User: Which surface does this minibinder cover on its target, an ECF-subfamily RNA polymerase sigma-70 factor from Gammaproteobacteria?

Target: MSRPITLETVYKAHHPWLSSWLQKRLGCHAQAADIAQDAFIKLLVKPQHFSQLDDAKAFITTIAKGLCIDHWRRKKIEQAWLESMQQAADTVTLDEAEQRVIIDTLIVLDEWLAKLPQEVSHAFIASQVQGFTYAEIAQQLNLSERTIKRYIAQALVHCAKLAI

Starting binder: DKKREVKDAFRYAFKLLREAIDLVKRKREEDDDEDEEERIEEIEEAFAEAFRALREAHRLAKELKNQ

Predicted structure:
């Protein structure tokens, strides 16, 4: 009976490579270290059986790719929100915990709306994250205000239908 | 003051938005096919109210900046 490869063995074998691979994708050593750690934490929480180190490498790389996608999604929403709050000026400075909850909430909605056409997602982000009026969004997209209202209604209906 | 009003408006808007999200999640966990159309309408109204509140919070923030 062959022994399963331990998480410690996988970590020692692949962590340096994974950290370097992530640094190339993210362009930041600190973010790469954080995501590498998160990938191994996911493996710790849901242990896997590997008979070969190459199988473990493929598995942890898949986790890391998903984490990179999640990272860029969060960054997109965070930047749009923070830019909007800078335009609203220093008059609206919510504490960091409150801002984190807001950003997490917006990310959930962005994920739910990902299946819709990009124009709908754009109208949602512009309206609800960036605070543009429907008239402003219509001008930005060279569309009618009626079309923007329809896109927001489409987003509402889509979110409601997720309950089914 | 006006600064506090804007902060409270965002807090209220995101409270409603979280409630709408939670409503979707709770209805998914209920295995109840009756009144599906009423369930959808309830959730639509929850999101509509949340989006209106969020747009109002943004409007108040811009209004304060222009003073």
């Amino acid at each position: 009976m062959s022994r399963p490869i331990t998480l410690e063995t996988v970590y020692k074998a692949h962590h340096p490579w994974l950290s370097s691979w992530l640094q190339k994708r993210l362009g930041c050593h600190a973010q790469a270290a954080d995501i590498a750690q998160d990938a191994f934490i996911k493996l710790l929480v849901k242990p896997q059986h590997f008979s070969q180190l190459d199988d473990a490498k493929a598995f942890i790389t898949t986790i890391a790719k998903g984490l990179c996608i999640d990272h860029w999604r969060r960054k997109k929403i965070e930047q749009a929100w923070l830019e909007s709050m800078q335009q609203a000026a220093d008059t609206v400075t919510l504490d960091e915990a409150e801002q984190r909850v807001i950003i997490d909430t917006l990310i959930v909605l962005d994920e739910w709306l990902a299946k819709l056409p990009q124009e709908v997602s754009h109208a949602f982000i512009a309206s609800q994250v960036q605070g543009f009026t429907y008239a402003e969004i219509a001008q930005q997209l060279n569309l009618s205000e009626r079309t923007i209202k329809r896109y927001i209604a489409q987003a509402l209906v889509h979110c409601a239908k997720l309950a089914i | 003051d006006k600064k506090r009003e804007v902060k409270d408006a965002f807090r209220y808007a995101f409270k409603l938005l979280r409630e709408a999200i939670d409503l979707v999640k709770r209805k998914r966990e209920e295995d109840d096919d009756e009144d599906e159309e009423e369930r959808i309408e309830e959730i639509e109204e929850a999101f509509a109210e949340a989006f209106r509140a969020l747009r109002e919070a943004h409007r108040l923030a811009k209004e304060l900046k222009n003073q």

Expert: It covers a largely hydrophobic, helical surface. Binder helix 1 runs from target W81 and M85 past L109 to W112, while helix 2 spans target Q128, G131 and the stretch from L156 to I164. All structures and binding changes here are computed predictions, not measurements. Each round edits the parent, meaning the best design so far.

User: Does R18K/H58N show enhanced affinity over the starting design?

Expert: No, predicted affinity is diminished. In the parent, binder R18 grazes target T105, and binder H58 hydrogen-bonds to the target's Q128 backbone and rests against G131. Both replacements are shorter and may lack the reach, but the variant has no reliable placement, and neither edit can be blamed alone.

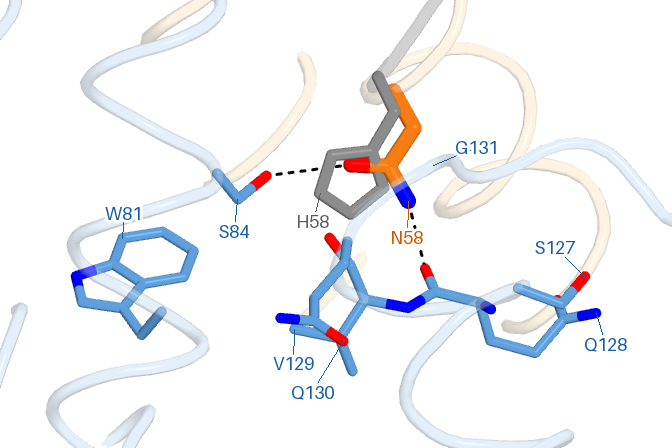
Binder edit H58N near target Q128 and G131, with the old side chain gray, the new one orange and target residues blue. Dashes in these pictures mark polar contacts in a single prediction; only those that persist from model to model count as bonds in the text.

User: Does I40E/L54F leave binding intact?

Expert: No, it impairs modelled binding. On helix 2, I40 lies against target I164 and L54 against target Q128. Charge at a greasy contact or extra bulk could each be responsible, though the new arrangement is uncertain.

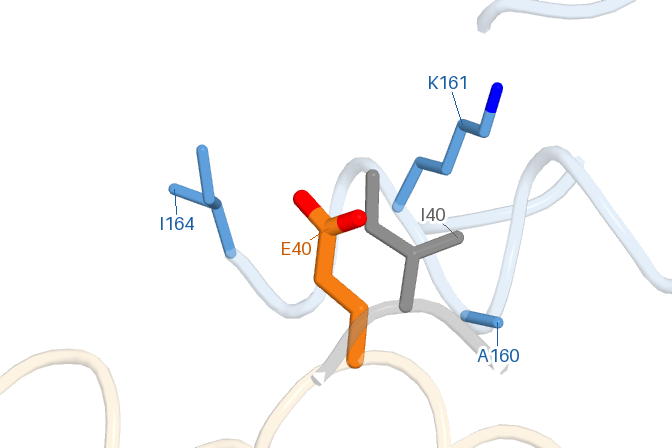
Binder edit I40E beside target A160, K161 and I164.

User: Claim: V24I binds better than the parent. Agree or disagree?

Expert: Disagree; it is predicted to bind worse. V24 on helix 1 nestles among target W112, L162 and A163. Isoleucine adds just one carbon yet yields no dependable pose, suggesting little spare room.

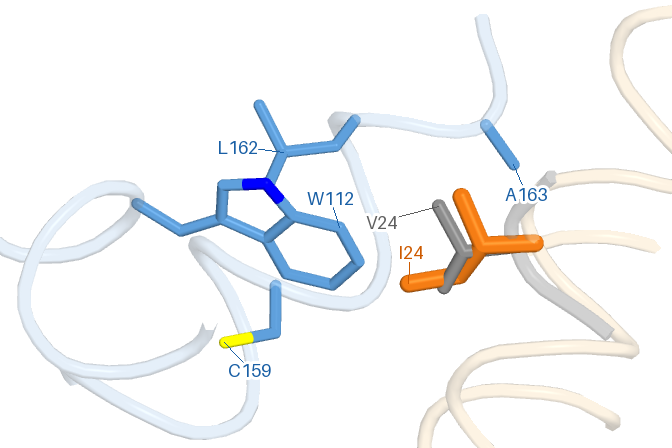
Binder edit V24I among target W112, L162 and A163.

User: Does F10Y enhance affinity?

Expert: No, computed affinity falls. F10 on helix 1 presses against target W81 and M85. Tyrosine's contacts are unresolved, but burying its hydroxyl in this nonpolar patch may be costly.

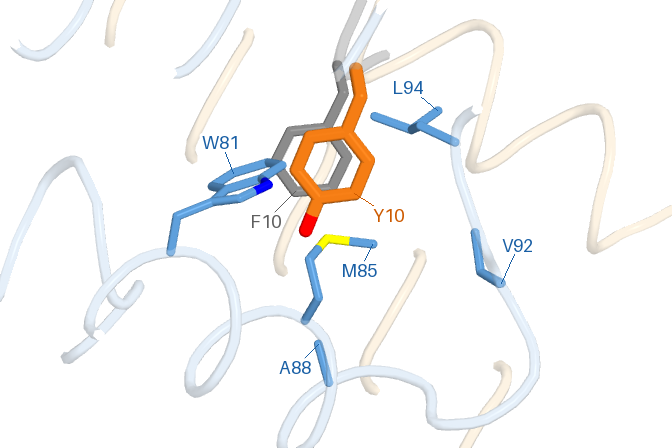
Binder edit F10Y near target W81 and M85.

User: Does binding survive H58F intact?

Expert: No, predicted binding suffers, and the complex becomes uncertain. Phenylalanine keeps a ring but lacks the nitrogens that let histidine hydrogen-bond to the target's Q128 backbone, a plausible cause.

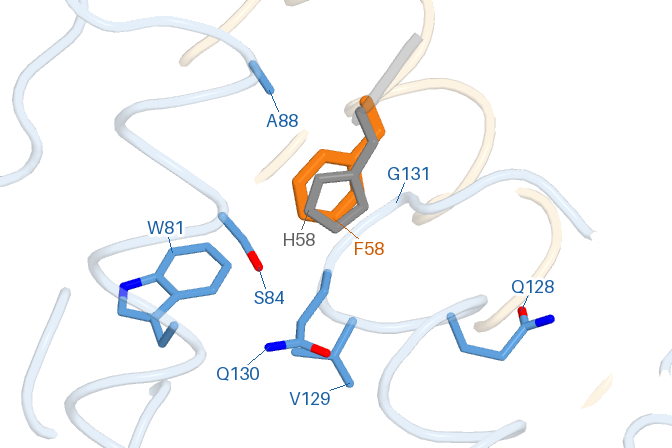
Binder edit H58F near target Q128 and G131.

User: Claim: R55W makes a better binder. Do you agree?

Expert: I disagree; it is expected to bind far worse. R55 on helix 2 only brushes target S127, Q128 and Y134, so its contacts hardly explain so large a loss. A rigid indole may not fit there, but no trustworthy pose shows this.

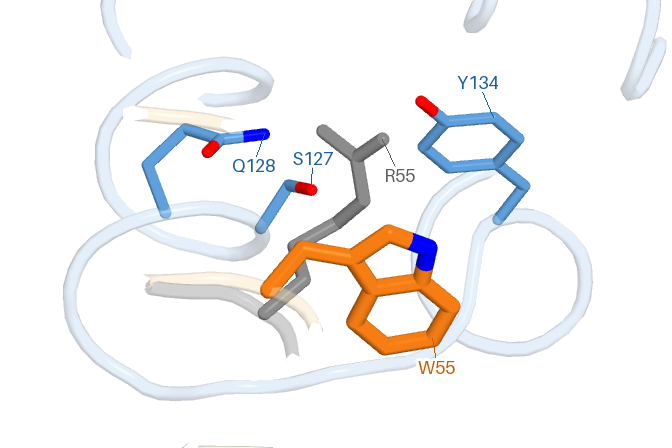
Binder edit R55W beside target S127, Q128 and Y134.

User: Is affinity enhanced with R11H?

Expert: No, it is diminished in the prediction. R11 on helix 1 forms a salt bridge with target E98. The variant cannot be placed confidently, but histidine, shorter and mostly neutral, probably cannot sustain that pairing.

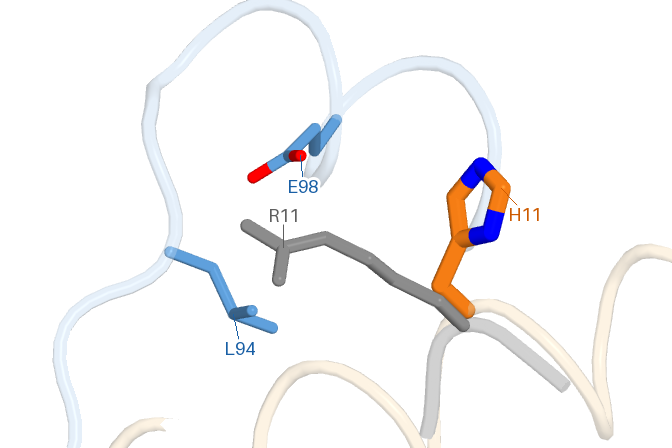
Binder edit R11H near target L94 and E98.

User: Does R39K/A48E leave binding intact?

Expert: Yes, and it improves predicted binding, so both helix 2 edits carry forward. R39 skims target A163 and I164, whereas K39 has no steady partner. A48 scarcely reaches target L156, whereas E48 leans on it, perhaps through its longer carbon stem. This round cannot separate their contributions.

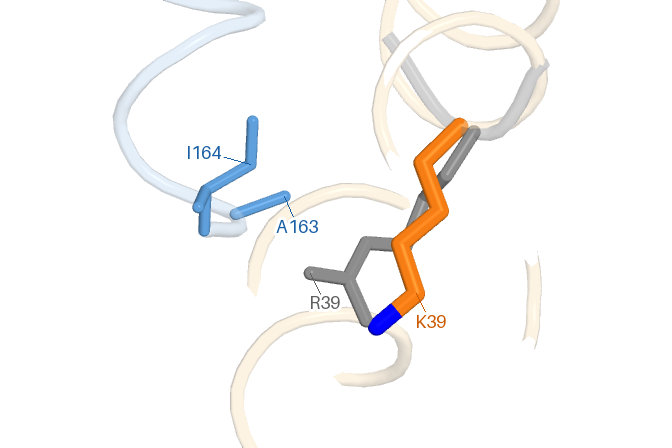
Binder edit R39K near target A163 and I164.

User: Claim: I40V beats this new parent. Agree or disagree?

Expert: Disagree; modelled binding is about equal, so I40 stays. Valine keeps the contact with target I164 and adds K161, while binder K7 loses target V92. A smaller hydrophobic side chain seems tolerated here.

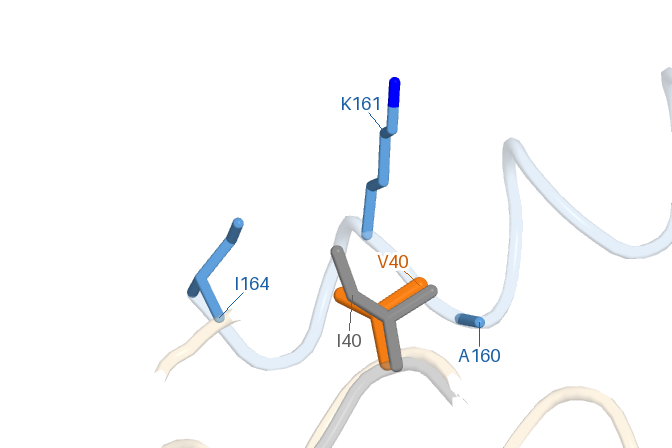
Binder edit I40V beside target K161 and I164.

User: Does E44L show enhanced affinity over the parent?

Expert: Yes, predicted affinity is enhanced, and L44 is kept. E44 on helix 2 makes only glancing contact with target L156, V157 and A160. Leucine settles against all three, likely suiting this nonpolar patch better than a carboxylate.

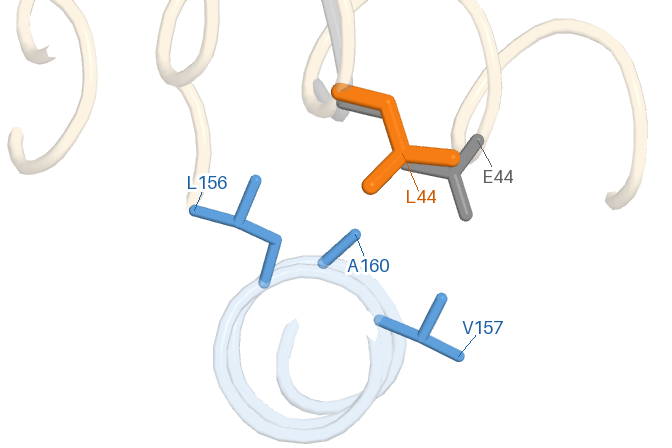
Binder edit E44L beside target L156, V157 and A160.

User: Does K25S preserve binding?

Expert: Yes, computed binding is essentially untouched, and the parent stays. K25 on helix 1 grazes target W112, while serine finds no lasting contact, and binder I21 loses target V108. Neither contact appears critical in this parent.

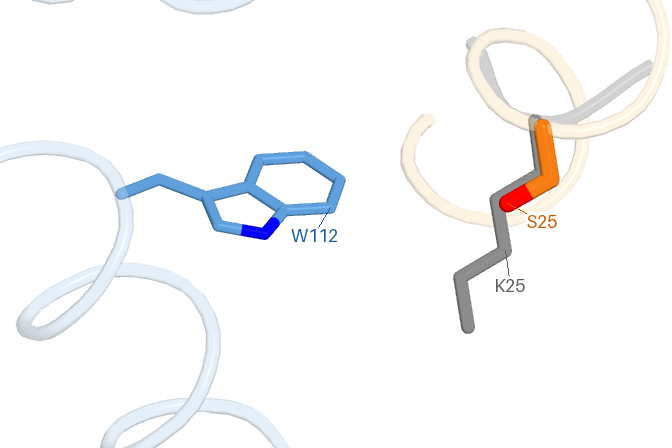
Binder edit K25S near target W112.

User: Claim: I43W is the better binder. Agree or disagree?

Expert: Disagree; predicted binding is far worse. I43 on helix 2 faces target A160. Tryptophan gives no reliable complex, possibly because its bulk holds the two helices apart.

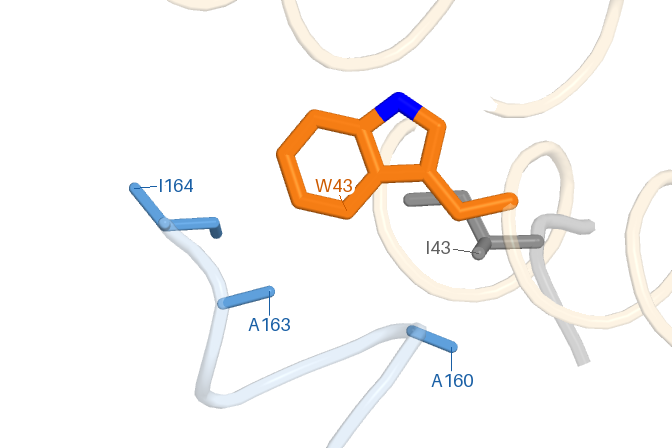
Binder edit I43W near target A160, A163 and I164.

User: Does F47I raise affinity?

Expert: No, expected affinity drops. F47 on helix 2 bridges target L109, L156 and C159, while isoleucine retains only C159. Binder I40 gains target K161, but binder R18 loses target V101. The ring's reach across two target helices seems to matter beyond hydrophobicity alone.

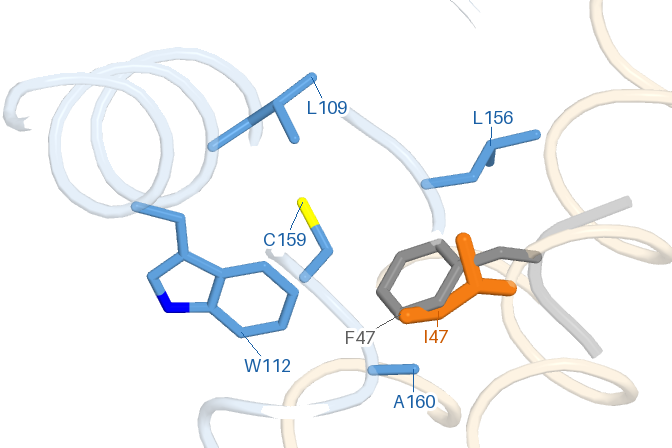
Binder edit F47I among target L109, L156 and C159.

User: Does H58I leave binding intact?

Expert: No, it severely impairs modelled binding and leaves the pose in doubt. Isoleucine's side chain cannot hydrogen-bond to the target's Q128 backbone. Phenylalanine also lost, as did polar asparagine in a paired edit, so histidine's shape and polarity may both count.

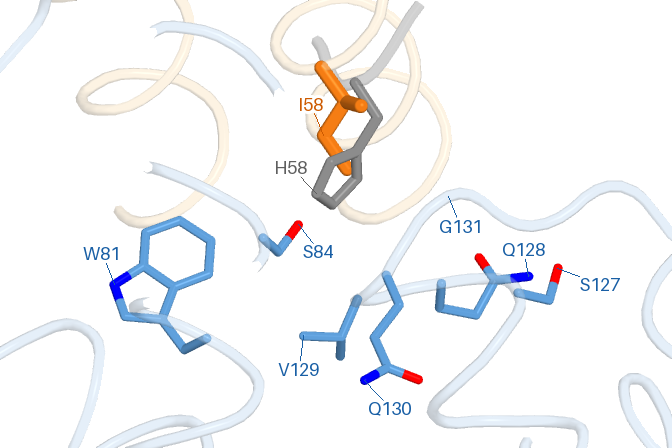
Binder edit H58I near target Q128 and G131.

User: Claim: I43A binds better than the parent. Do you agree?

Expert: I agree; it is predicted to bind better and becomes the parent. Alanine still meets target A160. Binder K25 now rests on target W112, binder K27 meets target A163, and binder R28 makes a backbone-to-backbone hydrogen bond with A163. Given tryptophan's loss, a small residue here probably lets the proteins sit closer.

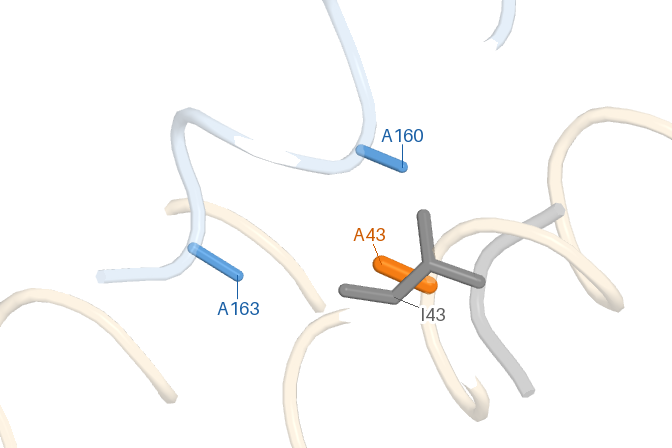
Binder edit I43A beside target A160 and A163.

User: Does the reversal K39R enhance affinity?

Expert: No, predicted affinity is greatly diminished, so K39 stays. In this parent it contacts target I164. Arginine keeps that contact and hydrogen-bonds to the target's A163 backbone, while binder R28 gains target L162 but loses its own backbone bond to A163. That trade may be unfavorable: a new hydrogen bond need not be a net gain.

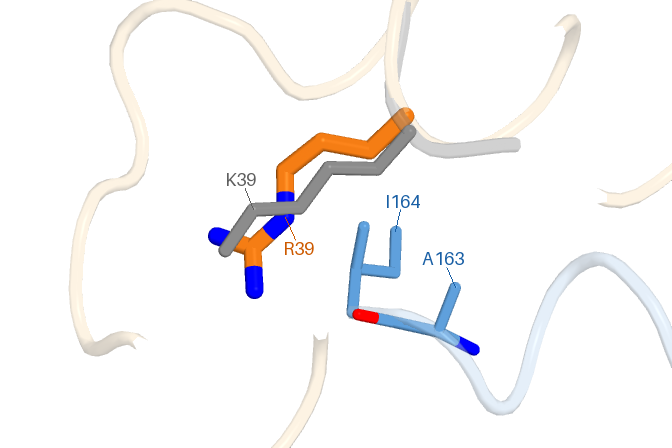
Binder edit K39R beside target A163 and I164.

User: Which design is best overall?

Expert: The one carrying R39K/I43A/E44L/A48E, all on helix 2. It is predicted to bind far better than the start, with a confidently modelled interface.

Its sequence: DKKREVKDAFRYAFKLLREAIDLVKRKREEDDDEDEEEKIEEALEAFEEAFRALREAHRLAKELKNQ

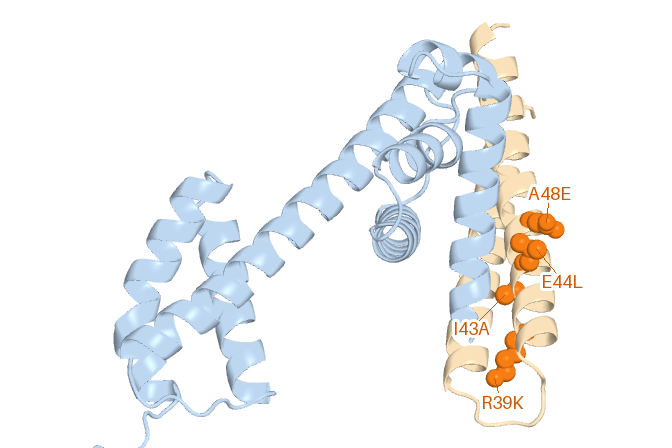
The whole final complex, with the target pale blue, the binder pale orange and side chains that differ from the start as orange spheres.

User: What does this target want from a binder?

Expert: The predictions favor a closely fitted hydrophobic core. On helix 1, that means F10 against target W81 and M85, and compact V24 by target W112. On helix 2, it means small A43 opposite target A160, nonpolar L44 on target L156 and V157, and aromatic F47 reaching target L109 and C159. Binder F14, L17, I21 and F51 also line the interface but are untested.

Around that core, they favor binder H58 bonding to the target's Q128 backbone, R11 pairing with target E98, and lysine over arginine at binder position 39. They also favor binder R55, which in the final design bonds to the backbones of target S127 and F132.

They disfavor tryptophan at binder positions 43 and 55, extra bulk at 24, a hydroxyl at 10, losing the ring at 47, and nonpolar replacements at 58.